Engineer: A tryptophan stands out at this site, on a target helix beside several other hydrophobic residues. The target is a methylated-DNA-[protein]-cysteine S-methyltransferase DNA binding domain-containing protein.

Target sequence: MAKPRKTWREKLLDSKGLPKVAVIEGKLSKRWGEGTVAIPAPREVDEIMKAVPKGRLITTKEIQTKVAQKHNATMGCPICCGIFAWIAAHAADEAETEGAKRITPYWRTLKSGGELNPKFPGGVEKLTVRLEAEGHRVVVKGKKWIVADYESRLVSSDLSDQAQPTGRVSSRGQPAKSAGRGR

Starting minibinder, 63 residues: PPRFSPEDEERIRAFVRLLADDPEEDGRGGSGDPAEDARRLEEAVRRLWPILKPYVPPPEEVQ

The two are predicted to dock like this:
């Protein structure tokens, strides 16, 4: 009997000893440079994608950056981050087909340069419908389908409040002099 | 280089083709030398294969 295939959701939940950080060695250093690479667990990529609110976007490059930062590595593995975003997208589609109402909003995850990922469920046409329903504008430039002005809609463009906690407390703690007020 | 089963060789080759259609997924944005880019991508996939294998779908699922 053929081995049963894992569902996309089963792949998403199967960490297989991930995350891990590895030294970039040998021929890989020619491709990625020297240092360390973080290889996330699939669920970590899914959680990053889930955190993108309606009306905002993230690129796979920013996912790699968040993975690297979380694990104190030089870089996030671009190949693994890409696969795990793809797994998360298809796991979300699987769940939606079975009746789930809240799914990972994978249409908000773009390739570098704001390009829609045609390998996500439904391809560029369905992704465009979802993105335009959230107030984004999709344009076609040659073979690429791109969200116009995507940079202004990235979650990273609004991270100043999240990157620096305000240290305002009523106790006699250390006063915070660098107070940025997010609005 | 590590030996891979014929099944794994087929899966690796299919996956490398999938990634090569989108060079930005490999974290470099492409280069001016497509043959060298292809060789570097394949080497990266082969070295990562023990980690990737449980997550890479069979070739028929990619279609």
């Amino acid at each position: 009997m053929a081995k049963p295939r894992k569902t996309w959701r089963e792949k998403l939940l199967d960490s297989k000893g991930l995350p891990k950080v590895a030294v970039i060695e040998g021929k890989l250093s020619k491709r990625w440079g020297e240092g360390t690479v973080a290889i996330p667990a699939p669920r970590e990529v899914d959680e990053i994608m889930k955190a993108v609110p309606k009306g905002r976007l993230i690129t796979t490059k920013e996912i790699q950056t968040k993975v690297a930062q979380k694990h104190n590595a030089t870089m996030g593995c671009p190949i693994c981050c890409g696969i795990f975003a793809w797994i998360a997208a298809h796991a979300a589609d699987e769940a939606e087909t079975e009746g789930a109402k809240r799914i990972t909003p994978y249409w908000r995850t773009l390739k570098s340069g704001g390009e829609l990922n045609p390998k996500f469920p439904g391809g560029v046409e369905k992704l465009t419908v979802r993105l335009e329903a959230e107030g984004h504008r999709v344009v076609v430039k040659g073979k690429k389908w791109i969200v116009a002005d995507y940079e202004s809609r990235l979650v990273s463009s609004d991270l100043s409040d999240q990157a620096q906690p305000t240290g305002r407390v009523s106790s006699r703690g250390q006063p915070a002099k660098s107070a940025g007020r997010g609005r | 280089p590590p030996r891979f089963s014929p099944e794994d060789e087929e899966r690796i080759r299919a996956f490398v083709r999938l990634l090569a259609d989108d060079p930005e997924e490999d974290g470099r944005g492409g280069s001016g030398d497509p043959a060298e880019d292809a060789r570097r991508l394949e080497e990266a996939v082969r070295r990562l294969w023990p980690i990737l294998k449980p997550y890479v779908p069979p070739p028929e699922e990619v279609q």

Analyst: The structures and outcomes here are computed rather than measured, so every effect on binding is a prediction. Each variant is built on the best design so far, the reference, and compared with it.

Engineer: Take Asp22Glu in the binder. The loop aspartate grazes target Lys111.

Analyst: The calculation rates it about level, so the reference stays. Glutamate reaches Lys111 to pack against it and form a salt bridge, but a flexible charge pair competing with water may add little.

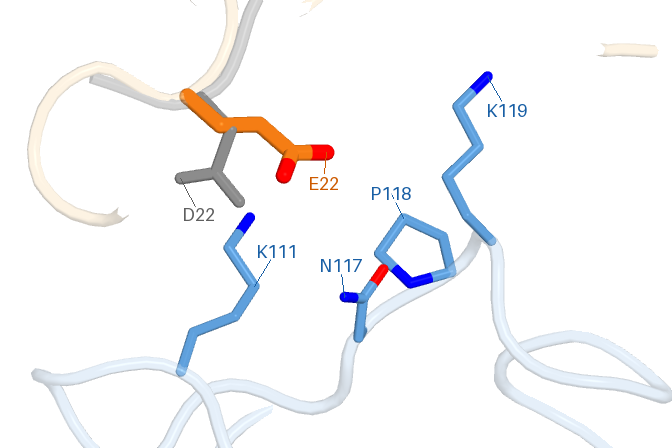
Asp22Glu, with the old side chain gray, the new one orange, and target Lys111, Asn117, Pro118 and Lys119 blue. Throughout, dashed lines are the polar contacts of just the one model drawn; only those that persist from model to model count as bonds in the text.

Engineer: What about Glu61Trp? That glutamate, in the binder's tail, forms salt bridges with target Arg5 and Lys11.

Analyst: It is strongly disfavored by the calculation. No reliable pose emerges, but the likely cost is replacing an acid with a bulky neutral ring beside two positive residues.

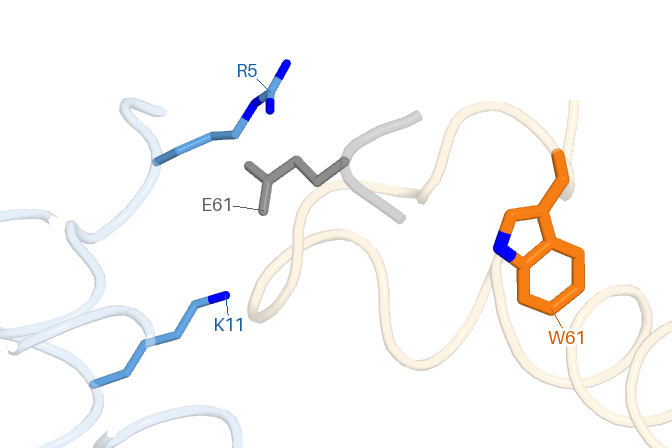
Glu61Trp laid onto the reference pose, with target Arg5 and Lys11.

Engineer: Glu24Ser shortens a loop residue that only brushes target Lys111.

Analyst: The calculation has no real preference. Serine brushes target Ser112 instead, apparently trading one marginal contact for another.

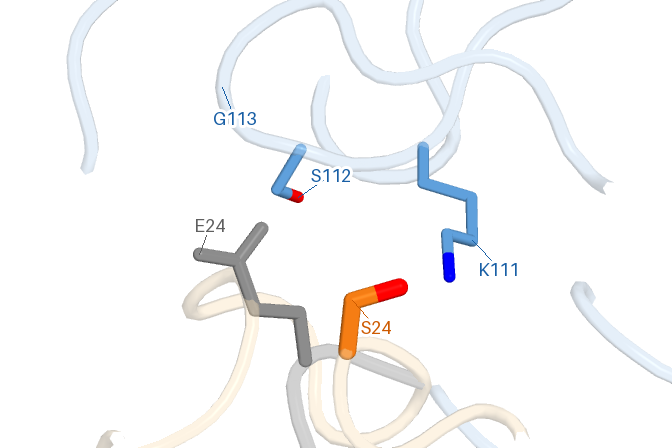
Glu24Ser near target Lys111, Ser112 and Gly113.

Engineer: How does Ala44His/Pro57Met fare? Ala44, on the binder's second helix, lightly touches target Leu28, Arg31 and Ile79, while Pro57 in the tail rests on target Trp86, that tryptophan.

Analyst: The pair is disfavored, and its placement is uncertain. Histidine might crowd the interface, or losing proline might loosen the tail, but neither swap can be blamed individually.

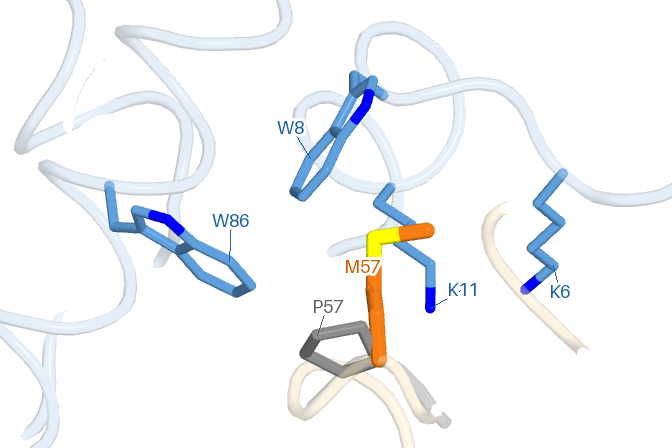
Pro57Met with target Lys6, Trp8, Lys11 and Trp86.

Engineer: Glu24Tyr puts a ring where the loop glutamate skims target Lys111.

Analyst: This one comes out about even. Tyrosine finds no lasting partner on the target, which, together with the serine result, suggests that position 24 contributes little.

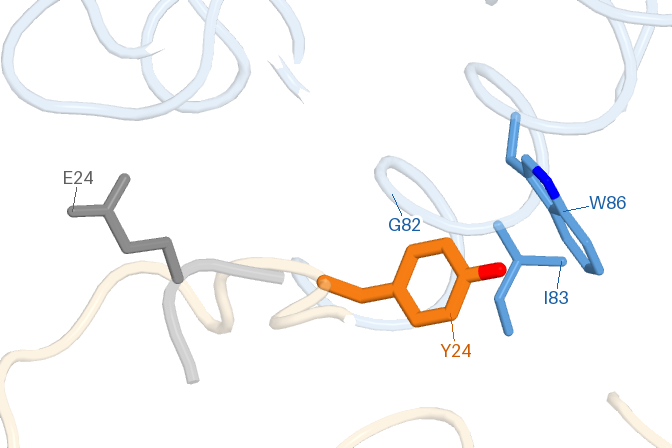
Glu24Tyr, with the old binder laid onto the new pose, and target Gly82, Ile83 and Trp86.

Engineer: And Tyr55Arg? This second-helix tyrosine hydrogen-bonds to the backbone of target Asp14 and Ser15, and nestles among target Lys16, Leu18, Pro42, Phe84 and Ile87.

Analyst: The calculation disfavors it heavily and cannot place the binder with confidence. A flexible, charged side chain probably suits this largely hydrophobic pocket poorly.

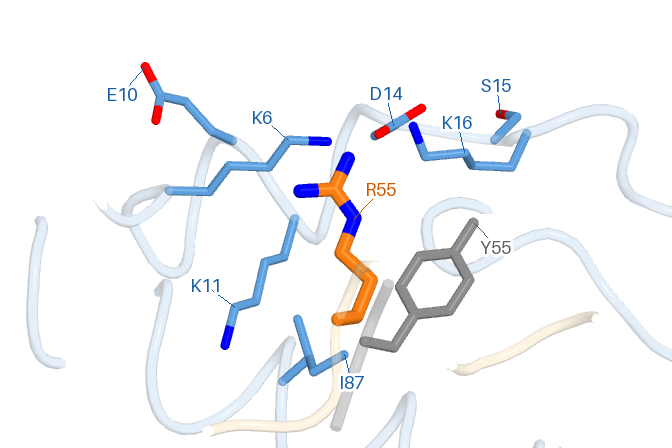
Tyr55Arg laid onto the reference pose, with target residues including Asp14, Ser15, Lys16 and Ile87.

Engineer: Tyr55Gly takes the side chain out of that same pocket.

Analyst: That is also strongly disfavored, with no dependable pose. Glycine offers neither the ring nor the hydroxyl, and it may destabilize the helix too.

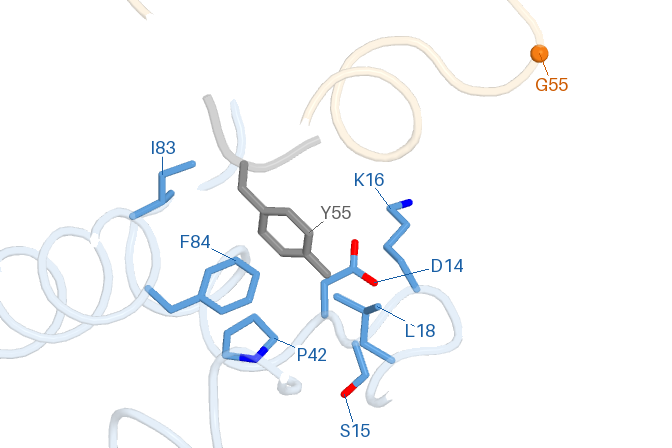
Tyr55Gly laid onto the reference pose, with target residues including Asp14, Ser15, Leu18, Pro42 and Phe84.

Engineer: Glu43Gln removes a charge from the second helix, where glutamate lies against target Lys27.

Analyst: The result is essentially unchanged. Glutamine holds no steady target contact, while binder Glu24 gains a hydrogen bond to target Ser112. The Lys27 contact may be minor, or its loss may be offset.

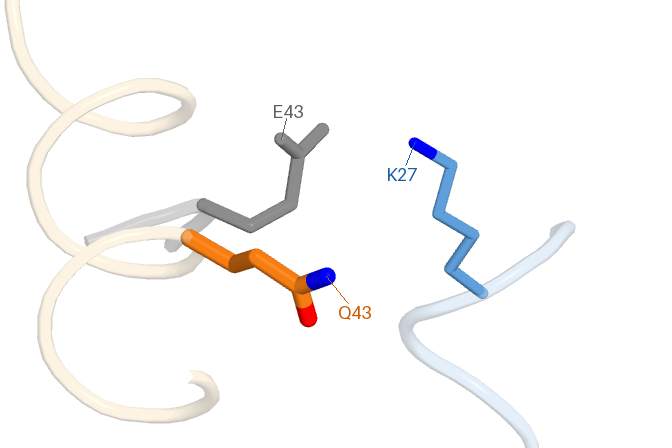
Glu43Gln with target Lys27.

Engineer: What happens with Leu52Met? The leucine, also on the second helix, leans on target Ile79.

Analyst: It is neither favored nor disfavored. Methionine keeps Ile79 and also reaches target Cys80 and Ile83, but the cost of ordering a more flexible chain may cancel the extra packing.

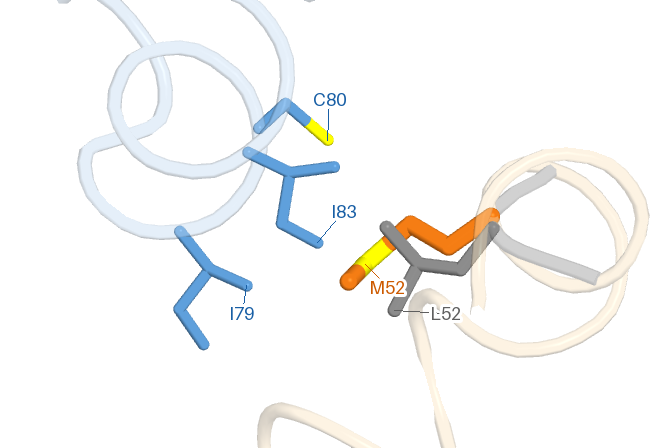
Leu52Met with target Ile79, Cys80 and Ile83.

Engineer: Tyr55Ile puts a branched hydrophobe in place of the tyrosine, with its pocket contacts and hydrogen bonds to the target backbone.

Analyst: Isoleucine is disfavored by the calculation, though less severely than arginine or glycine. Its pose is uncertain. Taken together, these swaps suggest that hydrophobic bulk helps but cannot replace tyrosine's shape and hydroxyl.

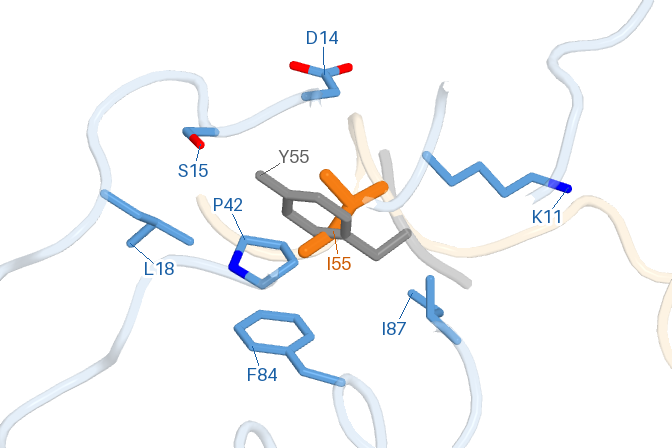
Tyr55Ile with target residues including Asp14, Ser15, Leu18, Pro42, Phe84 and Ile87.

Engineer: Glu43Asn both shortens and neutralizes the helix residue beside target Lys27.

Analyst: It roughly ties with the reference. Asparagine hardly reaches Lys27, and since both amides are tolerated, the charge at 43 looks dispensable.

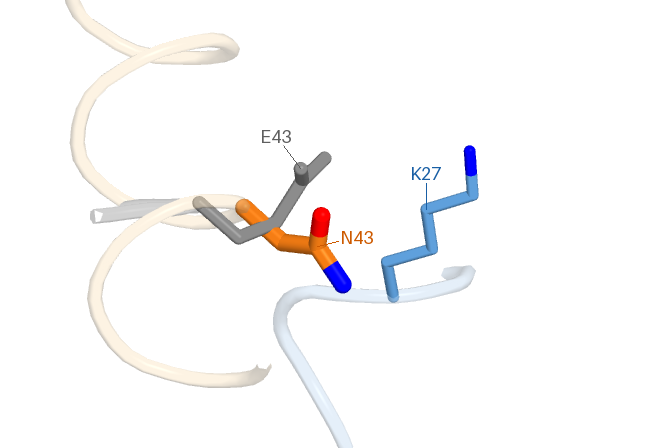
Glu43Asn with target Lys27.

Engineer: How about Arg28Val? This loop arginine has no consistent contact with the target.

Analyst: The calculation is indifferent, so the starting design remains the reference. Valine settles against target Trp32, while binder Glu25 gains hydrogen bonds to target Thr60 and the Ser112 backbone and packs against target Lys111. The contacts don't explain the lack of a gain.

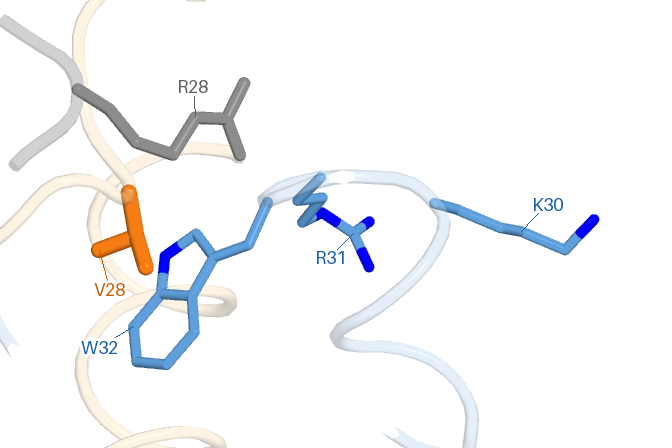
Arg28Val with target Lys30, Arg31 and Trp32.

Engineer: Val62Leu lengthens a tail residue that has no regular partner on the target.

Analyst: This swap is favored by the calculation and joins the reference. Leucine just reaches target Trp86. It may help cover the ring, though so light a touch is a thin explanation.

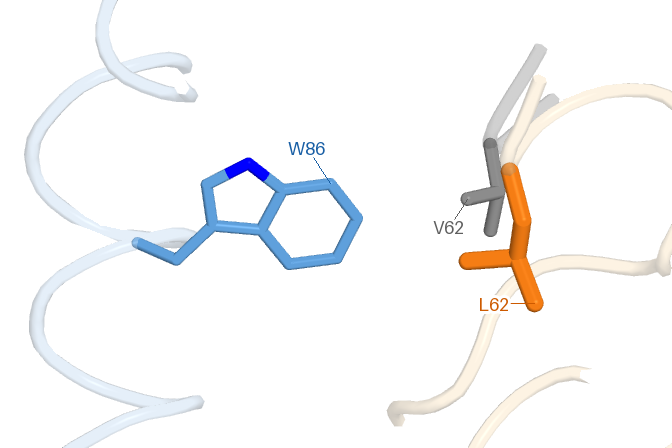
Val62Leu with target Trp86.

Engineer: With Leu62 in place, Glu25Arg reverses the charge of a binder loop residue that grazes target Ser112.

Analyst: There is no appreciable change, and glutamate stays. Arginine makes no stable target contact, so this position seems to contribute little in the current design.

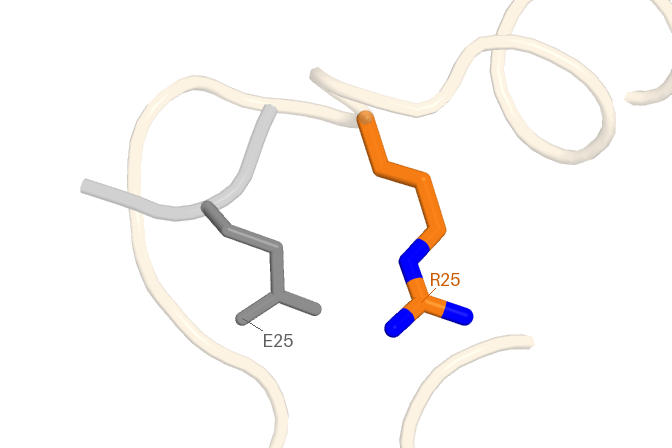
Glu25Arg, with the old binder laid onto the new pose and no target residue close enough to draw.

Engineer: Glu61Asp shortens the tail acid, which in this reference forms a salt bridge with target Arg5.

Analyst: The two come out about equal, and Glu61 is retained. Aspartate preserves the bridge, and binder Pro58 now rests against Arg5 too. Set beside the tryptophan swap, this suggests that charge matters more here than exact length.

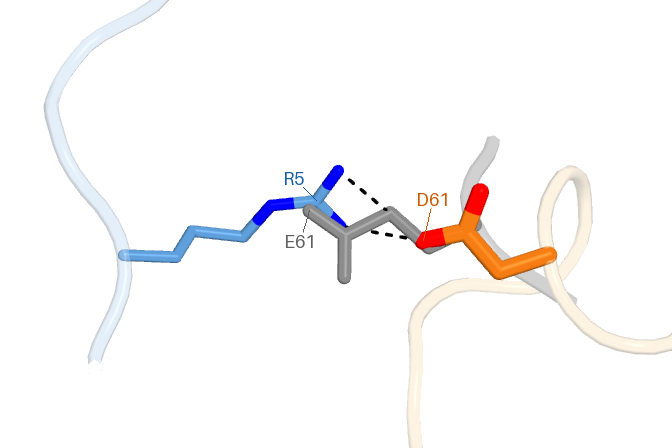
Glu61Asp with target Arg5.

Engineer: Consider Leu18Phe/Asp26Tyr. The binder's Leu18, on its first helix, lies against target Lys119, and its loop Asp26 brushes target Lys61.

Analyst: The calculation favors the pair, and both are carried forward. Phe18 contacts target Trp86 as well as Lys119, and Tyr26 sits against target Ile79. Binder Asp21 gains a salt bridge to Lys119, while binder Glu25 hydrogen-bonds to target Thr60 and packs against target Lys111. The rings plausibly cover more hydrophobic surface, but their contributions cannot be separated.

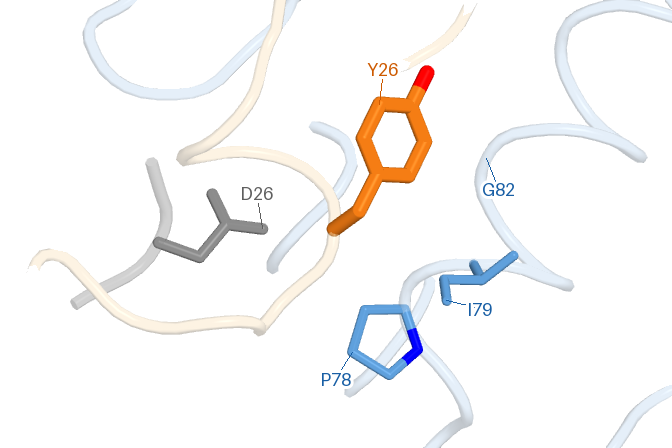
Asp26Tyr, with the old binder laid onto the new pose, and target Pro78, Ile79 and Gly82.

Engineer: What does Arg28Val do on this reference, where the loop arginine lightly touches target Arg31?

Analyst: Here it is favored, and it becomes part of the reference. Valine only skims target Arg31 and Trp32. Binder Glu36 gains a salt bridge to Arg31, binder Tyr55 and Glu61 add packing against target Lys11 and Arg5 respectively, and binder Glu25 stops packing against target Ser112. Removing a positive neighbor may free Arg31 to pair with Glu36. That would fit the earlier tie, when the two arginines were not in steady contact.

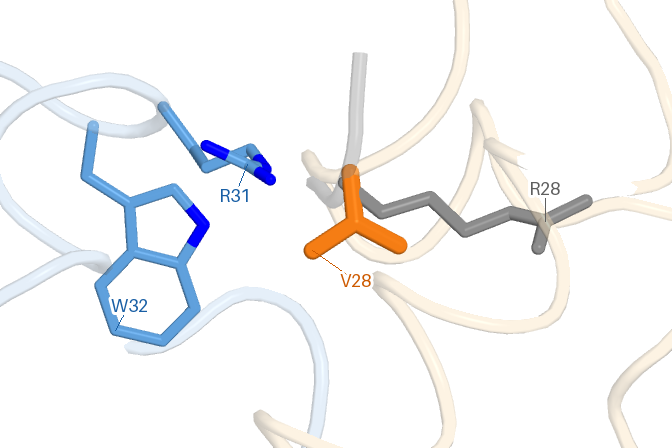
Arg28Val with target Arg31 and Trp32.

Engineer: And Phe15Leu? The phenylalanine, on the first helix, presses against target Ile83.

Analyst: Leucine is favored by the calculation and is kept. It still meets Ile83, while binder Leu52 loses its packing against target Ile79. A smaller side chain may fit more easily, but the contacts don't establish why.

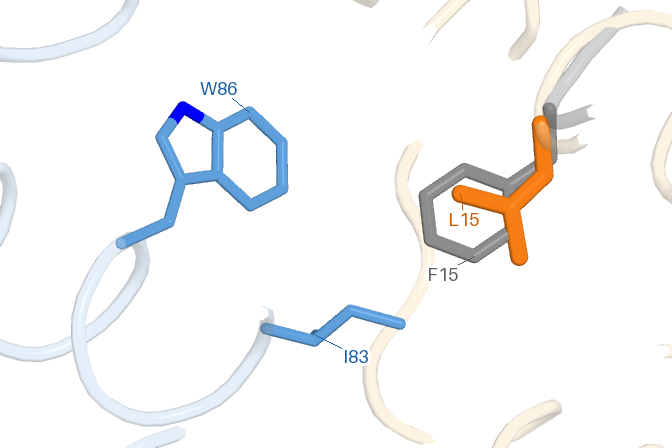
Phe15Leu with target Ile83 and Trp86.

Engineer: Which design ranks best overall?

Analyst: The one carrying Phe15Leu/Leu18Phe/Asp26Tyr/Arg28Val/Val62Leu. The calculation strongly favors it over the start, and its interface is predicted with confidence.

Its sequence: PPRFSPEDEERIRALVRFLADDPEEYGVGGSGDPAEDARRLEEAVRRLWPILKPYVPPPEELQ

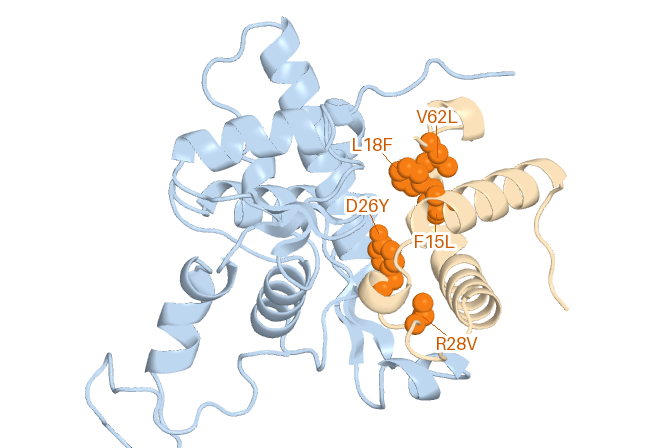
The whole final complex, with the target pale blue, the binder pale orange and side chains that differ from the start as orange spheres.

Engineer: So what does this target want from a binder?

Analyst: The predictions favor a tyrosine at binder position 55, filling the pocket around target Leu18, Pro42, Phe84 and Ile87 while hydrogen-bonding to the nearby backbone. They also favor an acid of either length at 61, facing target Arg5.

Around those anchors, the preferred design covers the target's hydrophobic surface. Binder Leu15 and Leu52 meet target Ile83, binder Phe18, Pro57 and Leu62 meet target Trp86, and binder Tyr26 and Leu48 meet target Ile79. Phe18 and Tyr26 are supported only as a pair. With them present, valine is favored over arginine at 28, beside target Arg31.

The swaps at binder positions 22, 24, 25, 43 and 52 make little predicted difference, even when they add contacts. The predictions advise against replacing Tyr55, putting a bulky neutral ring at 61, or combining histidine at 44 with methionine at 57.